User: The target is the flagellar brake protein YcgR from Thauera aminoaromatica: MAELSTPSPASPAPLDGGRGDELEKFTLRGARQILQLLQDLITHRGLITAHTGGGHSFMTAVLKVDEERGRVVLDPSPDPQANRRALAAPRLTCVTQLDGIRIQFPLVGLGEGQDKGRPALFAPLPAEMLRLQRREFYRLQVPLAHELSCLLKAEDLARKPVEVSARVIDIGAGGVAVVVPTGAAEFVIGGTLPACRLALPDGEPIELDLEVRNLNRQTQRNGTEQLRVGLRFAALPRAADTRIQRYIFKTERALNAKARGGL

The starting binder is a nanobody: QVQLVESGGGMVQPGGSLRLSCAASGFTFSTYAMSWVRRAPGKGPEWVSTISPLGGYTSYADSVKGRFTISRDNAKNTLYLQMNSLKPEDTALYYCARDLDYWDSGTFDIWGQGTQVTVSS

Modelled complex:
Amino acid sequence: MAELSTPSPASPAPLDGGRGDELEKFTLRGARQILQLLQDLITHRGLITAHTGGGHSFMTAVLKVDEERGRVVLDPSPDPQANRRALAAPRLTCVTQLDGIRIQFPLVGLGEGQDKGRPALFAPLPAEMLRLQRREFYRLQVPLAHELSCLLKAEDLARKPVEVSARVIDIGAGGVAVVVPTGAAEFVIGGTLPACRLALPDGEPIELDLEVRNLNRQTQRNGTEQLRVGLRFAALPRAADTRIQRYIFKTERALNAKARGGL
Amino acid sequence: QVQLVESGGGMVQPGGSLRLSCAASGFTFSTYAMSWVRRAPGKGPEWVSTISPLGGYTSYADSVKGRFTISRDNAKNTLYLQMNSLKPEDTALYYCARDLDYWDSGTFDIWGQGTQVTVSS
Repeated sequence: MAELSTPSPASPAPLDGGRGDELEKFTLRGARQILQLLQDLITHRGLITAHTGGGHSFMTAVLKVDEERGRVVLDPSPDPQANRRALAAPRLTCVTQLDGIRIQFPLVGLGEGQDKGRPALFAPLPAEMLRLQRREFYRLQVPLAHELSCLLKAEDLARKPVEVSARVIDIGAGGVAVVVPTGAAEFVIGGTLPACRLALPDGEPIELDLEVRNLNRQTQRNGTEQLRVGLRFAALPRAADTRIQRYIFKTERALNAKARGGL
Repeated sequence: QVQLVESGGGMVQPGGSLRLSCAASGFTFSTYAMSWVRRAPGKGPEWVSTISPLGGYTSYADSVKGRFTISRDNAKNTLYLQMNSLKPEDTALYYCARDLDYWDSGTFDIWGQGTQVTVSS
């Protein structure tokens, strides 16, 4: 039942290739390394978001690597329109995660065909794969049972001080995402919220300054509207950083053990 | 606990229909291919049908093609088998199975306890 409590937010966006120097050290180009990473995705059953351009994407998985023919086999979408879009796209940008590591790779030349008499989508092996192990990209999805909260010191529409207790929905080394009822406070991208208090299970709340990075309106299943607020840690004391990393590590290990207990 | 629980079996006349369900829990259902396997009296296990993790690909044994339809609802963690035009030869204990490698060998690591389907006059 725990896996039914986590509704899916927006698909992960591809990283911009225009930052080539910065990403080059994380790019795999060796054939053996690429094959091993693809096999690791199969073994760990990684779900992949395949971006077809124009803001369209679909979910897929690598089902098989055919090393002899130099190609990968993908799980087609049950939506025929998504499959047609994928086949028409000049390239797919595939984005996934393996053990908290972001993985991105292009597939060009996607085709439809047969494998063992069954319809399949396949493409040549990618010439490169990005394997980005940077801690600021990782976001732990906070289990609902933990009831993590952050007390935000914000302003209302009349610019009066207001305190908002916000549920933390994800947390990483660089910040948190929280949800608040629409209209509970006025948030401005780039604005700073001083002296907020993040409540972790293992001790006193952490006092920290937060910067608003993004705002996203969400409608819950019961029709209630809420605002997702992406917050960056503006200045994080080392002791606070240590407590946050410890929480992420312990929670991630507990979630991974539960999810993999049947494997 | 990883579990698969089948339901929907029963007694039916030849030509009738049944819909089997399999409720999955304790694992990320949408990342696994799933299969139906049956065991008739006095026979070994017979693969019936397989569906890919996201539901884009289905396959069937020749003996059931055109009569049986496999489907899944990943939001409900449930696998289905719609069985139409049932024959006495379809009488078997039907198992839901988690399929680790559906492209090559159909390696099944987790099974349900099965639901009985009996087709007789």

How does it sit on the target?

Expert: It has no reliable placement. All structures and binding effects discussed here are computed, not measured. Numbering runs sequentially along each chain rather than by an antibody scheme, and each trial modifies the best design so far, called the template.

User: What happens with A33I+Y57S, in the binder's CDR1 and CDR2 loops?

Expert: Predicted binding is just as poor, so the template stays. Adding a branched side chain at 33 and removing the ring at 57 leaves the placement uncertain, with no dependable contacts to interpret.

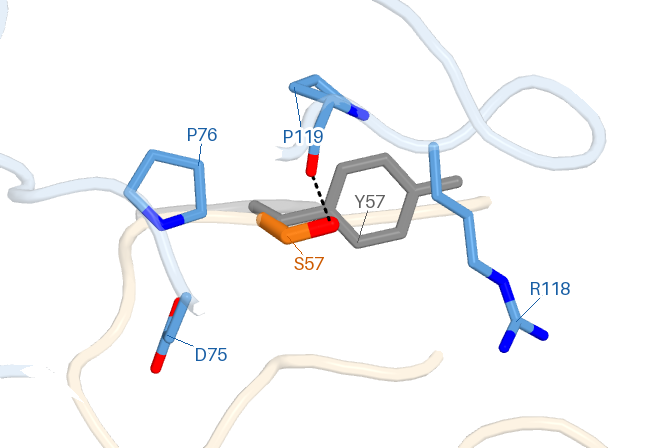
Y57S is shown near target D75, P76, R118 and P119, with the old side chain gray, the new one orange and target residues blue. Each close-up shows one of several predicted models, with close polar atoms joined by dashes; some don't hold up in repeat predictions, and the text doesn't count them.

User: And A33W+Y57S?

Expert: The calculation rates this equally poorly. With a large indole at binder position 33, the nanobody still finds no definite site.

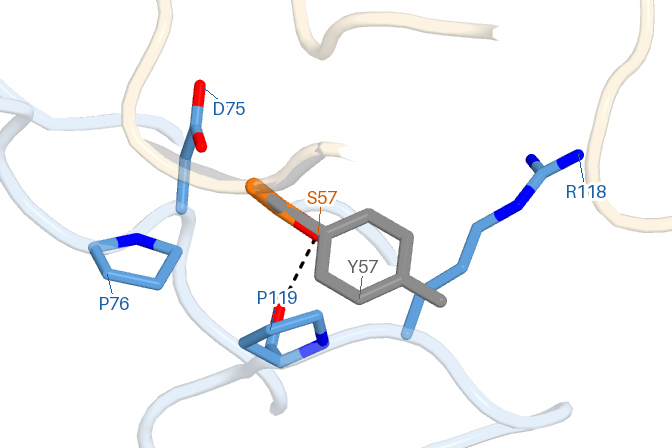
Y57S is shown with target D75, P76, R118 and P119, the old binder overlaid on the new pose.

User: What about A33G+Y57S?

Expert: Predicted binding is far stronger, and this becomes the template. A pose emerges in which binder S57 hydrogen-bonds to the backbone of target P119, while G33 makes no lasting contact. Only position 33 differs from the previous trials, suggesting that bulk there obstructs this arrangement.

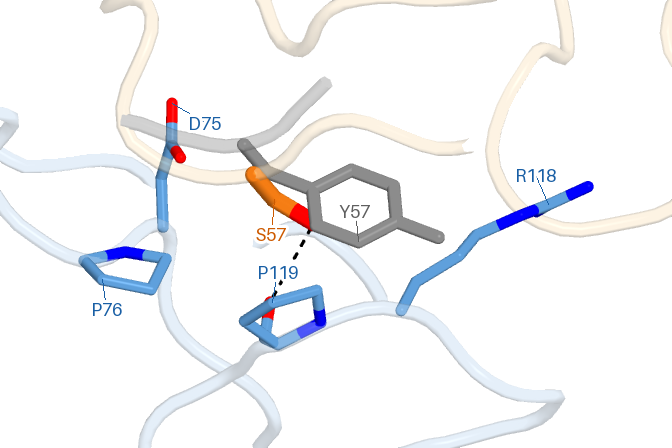
Y57S appears beside target D75, P76, R118 and P119.

User: How does S30I+T31E+S52H+S57N fare?

Expert: It is predicted to bind far worse and is dropped. In the template, binder S30 grazes target L47, T31 rests against target R45 and L47, and S52 and S57 hydrogen-bond to target D75 and P119, respectively. Afterward, no reliable pose remains. Larger side chains may not fit where the serines bond, but no single replacement can be blamed.

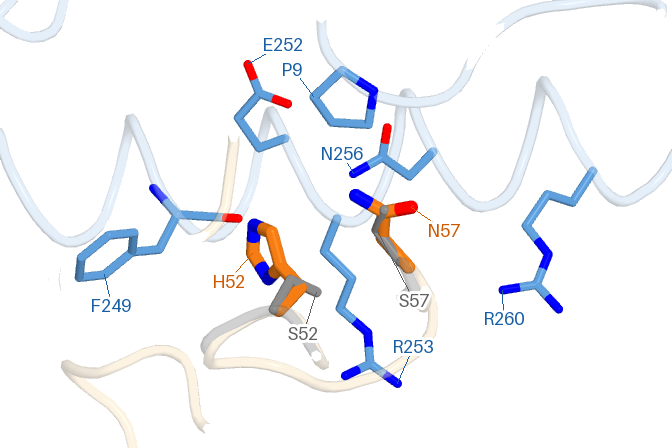
S52H+S57N is shown with target P9, F249, E252, R253, N256 and R260, the old binder overlaid on the new pose.

User: What does S30L+G55E+S57W+S59W do?

Expert: The calculation heavily disfavors it, and the template stays. Previously, binder G55 brushes target D75 and P78, and S59 lies against target R118; now the whole placement is uncertain. Glutamate may repel D75, and tryptophan lacks the hydroxyl of S57 and may crowd the interface, though these effects are not separated.

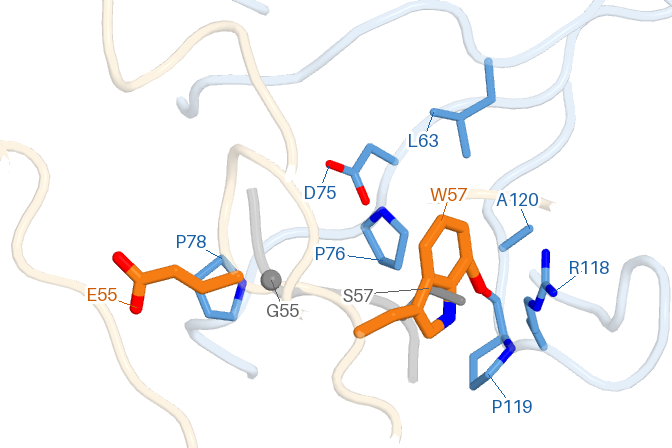
S57W+G55E is shown among target L63, D75, P76, P78, R118, P119 and A120.

User: And S30R+G33A+T50Y+T107R?

Expert: This is predicted to bind far better, and all four replacements enter the template. Binder R30 lies more fully against target L47, and Y50 reaches target R118, which T50 does not steadily touch. A33 makes no steady contact, while R107 in CDR3 brings a potentially repulsive charge near R118.

The pose also shifts. Binder D101 gains a salt bridge to R118 and Y102 meets target K64, while L100 loses its backbone hydrogen bond to target R45 and W103 leaves target V73 and D115. Better packing may outweigh the losses, but the credit belongs to the whole set.

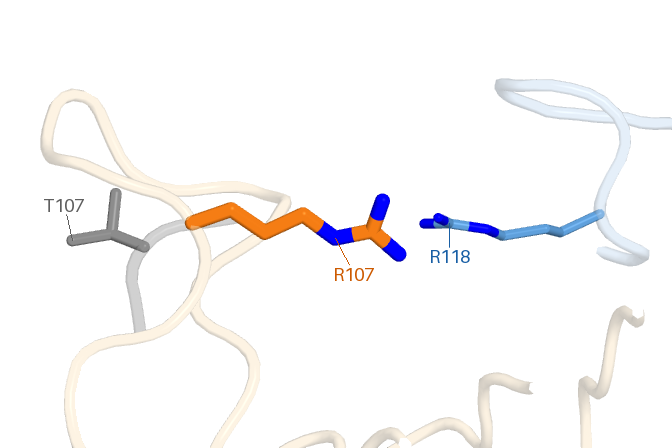
T107R is shown with target R118.

User: What about T58I alone?

Expert: Predicted binding is far weaker, so T58 stays. This CDR2 threonine only skims target P119, yet isoleucine leaves no trustworthy pose. That light contact does not explain the loss; perhaps the hydroxyl supports the loop's shape.

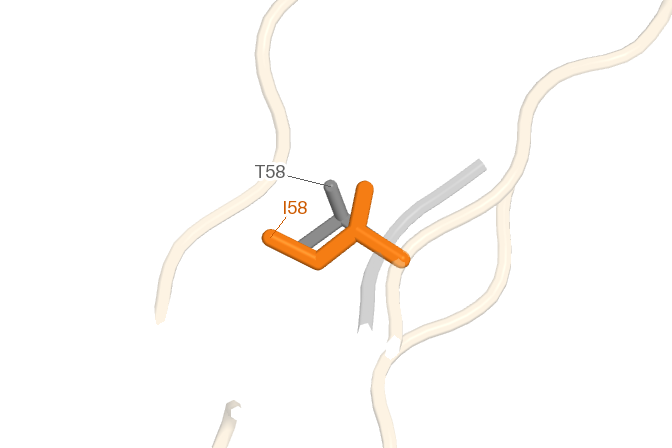
T58I is shown with no target residue near enough to draw.

User: How does R30S+Y50F compare?

Expert: Predicted binding is about the same, and the template stands. Binder S30 only grazes target L47, while F50 still lies against target R118, suggesting the tyrosine hydroxyl is dispensable. CDR3 trades contacts, regaining hydrogen bonds to target R45 and D115 but losing both the salt bridge and the like-charge encounter at R118.

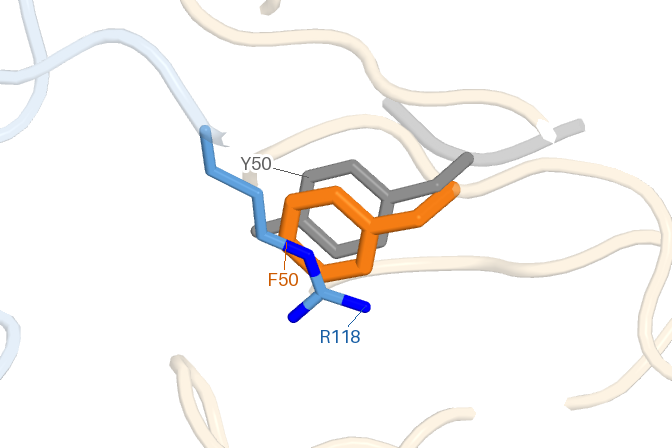
Y50F appears beside target R118.

User: And R30S+L100Q?

Expert: The calculation has no clear preference, so neither replacement is kept. Binder Q100 hydrogen-bonds to target R45, which leucine only brushes, and S59 settles against target R118. Position 30 again loosens from target L47. The added bond brings no evident net gain.

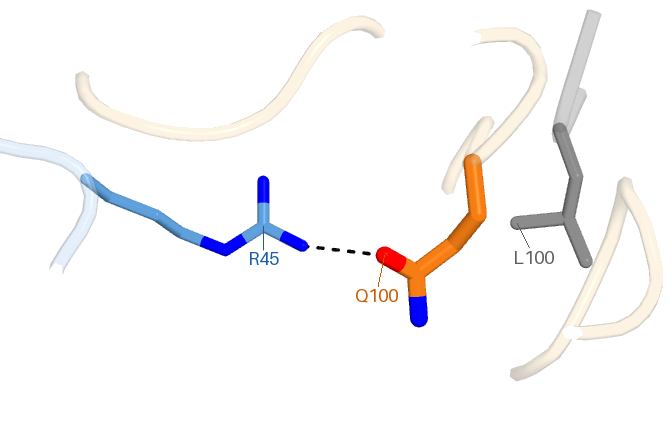
L100Q is shown with target R45.

User: What happens with L100P?

Expert: Predicted binding is stronger, and P100 joins the template. A glancing contact with target R45 becomes a backbone hydrogen bond. Binder Y32 also bonds to R45, and S105 to target R118, which loses both its salt bridge with D101 and its closeness to R107. Proline restricts the backbone and may hold CDR3 in a suitable shape.

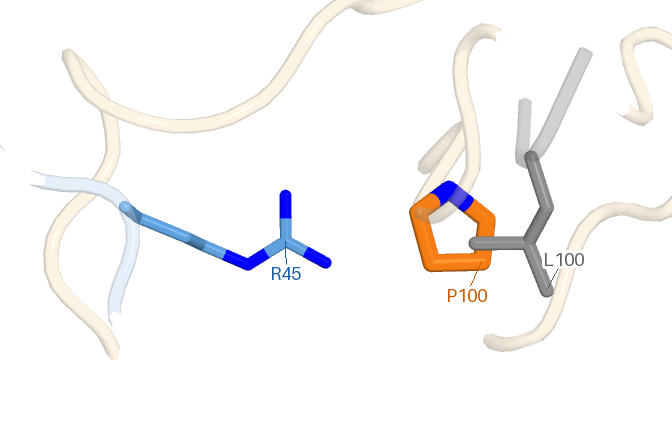
L100P appears beside target R45.

User: What about R30S+S35H+P100L?

Expert: It is predicted to bind worse and is set aside. Binder S30 has less contact with target L47, and H35 just reaches target R118, where S35 has no steady contact. L100 retains the backbone bond to target R45, so that bond does not require proline. However, binder Y32 loses its hydrogen bond to R45, and Y102 moves from target K64 and V73 to I42 and R45. That rearrangement may be the cost, though its cause is not isolated.

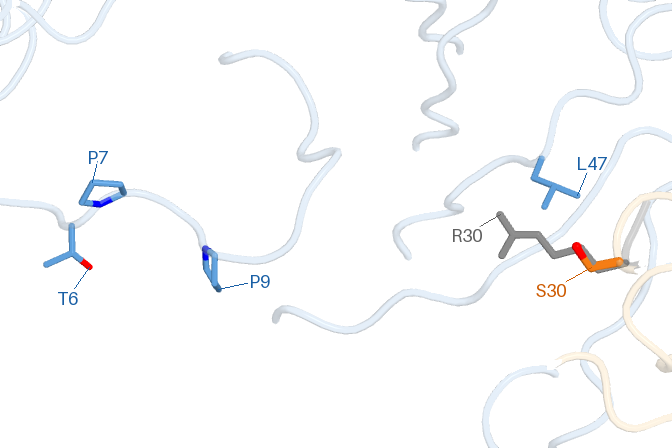
R30S is shown with target T6, P7, P9 and L47.

User: How does S59D fare?

Expert: Predicted binding is essentially unchanged, so S59 stays. The binder's serine lightly touches target G117 and R118, whereas aspartate rests against R118 and forms a salt bridge. Binder Y102 loses contact with target V73. That loss, or the cost of stripping water from the charges, may cancel the attraction.

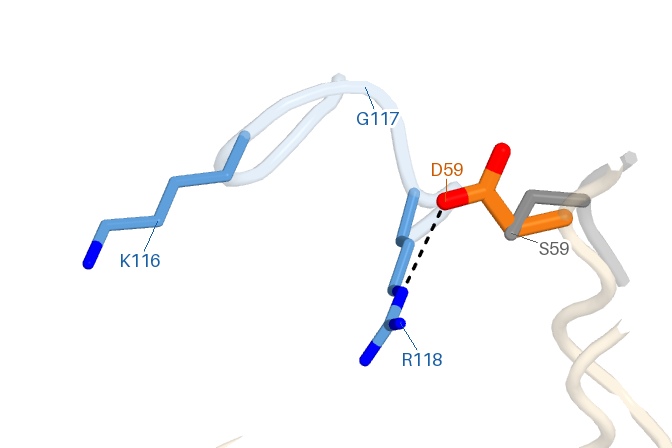
S59D is shown near target K116, G117 and R118.

User: And S59E?

Expert: It too is predicted to bind about as well as the template, which stays. The longer acid makes the same kinds of contact with target R118, and binder Y102 again leaves target V73. Binder D101 gains a salt bridge to target R45 and W103 meets target I42, without net benefit.

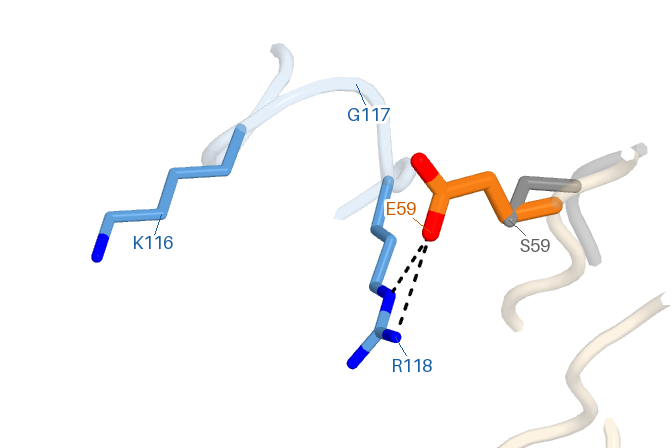
S59E appears beside target K116, G117 and R118.

User: What does T58K+S105T do?

Expert: The calculation rates it level with the template, and it is not adopted. Binder K58 skims target P119 as threonine does, so the hydroxyl at 58 appears unnecessary; polarity, or avoiding isoleucine's shape, may matter instead. T105 loses the hydrogen bond to target R118, only brushing it and K116. New salt bridges, from binder R30 to target E3 and binder D99 to R118, may compensate.

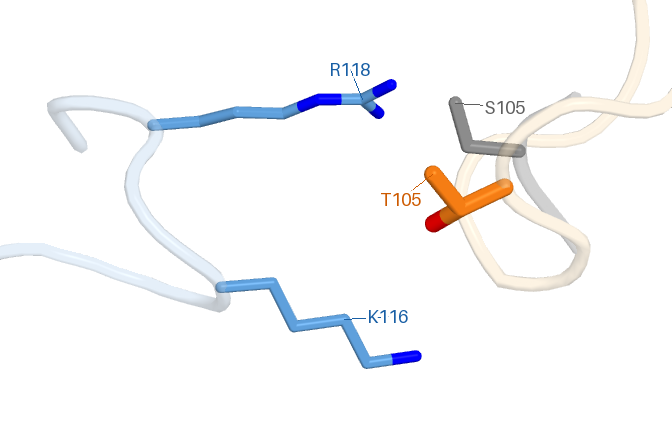
S105T is shown with target K116 and R118.

User: Which design is best overall?

Expert: The template carrying S30R+T50Y+Y57S+L100P+T107R, with position 33 back at alanine: QVQLVESGGGMVQPGGSLRLSCAASGFTFRTYAMSWVRRAPGKGPEWVSYISPLGGSTSYADSVKGRFTISRDNAKNTLYLQMNSLKPEDTALYYCARDPDYWDSGRFDIWGQGTQVTVSS

It is predicted to bind far better than the start, with moderate confidence in the interface.

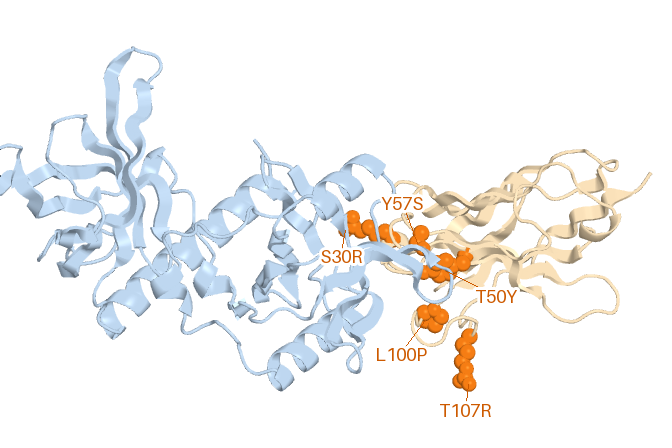
The final complex shows the target in pale blue, the binder in pale orange and side chains differing from the start as orange spheres.

User: What does this target want from a binder?

Expert: The predictions favor small hydrogen-bonding side chains in CDR2, with S52 facing target D75 and S57 the backbone of target P119. Between them, nonpolar P53 meets target L63, and L54 meets target L47, M59 and T60. An aromatic ring at binder position 50 suits target R118.

In CDR1, R30 and T31 cover target L47, though the arginine appears replaceable, and Y32 bonds to target R45. In CDR3, proline is favored at 100. Aromatic Y102 lies across target L63, K64, V73, D115 and R118, with W103 against K64, although neither aromatic is tested by replacement.

The predictions argue against bulk at binder position 33, isoleucine at 58 and combinations that enlarge S52 or S57. An extra salt bridge from position 59 brings no predicted advantage.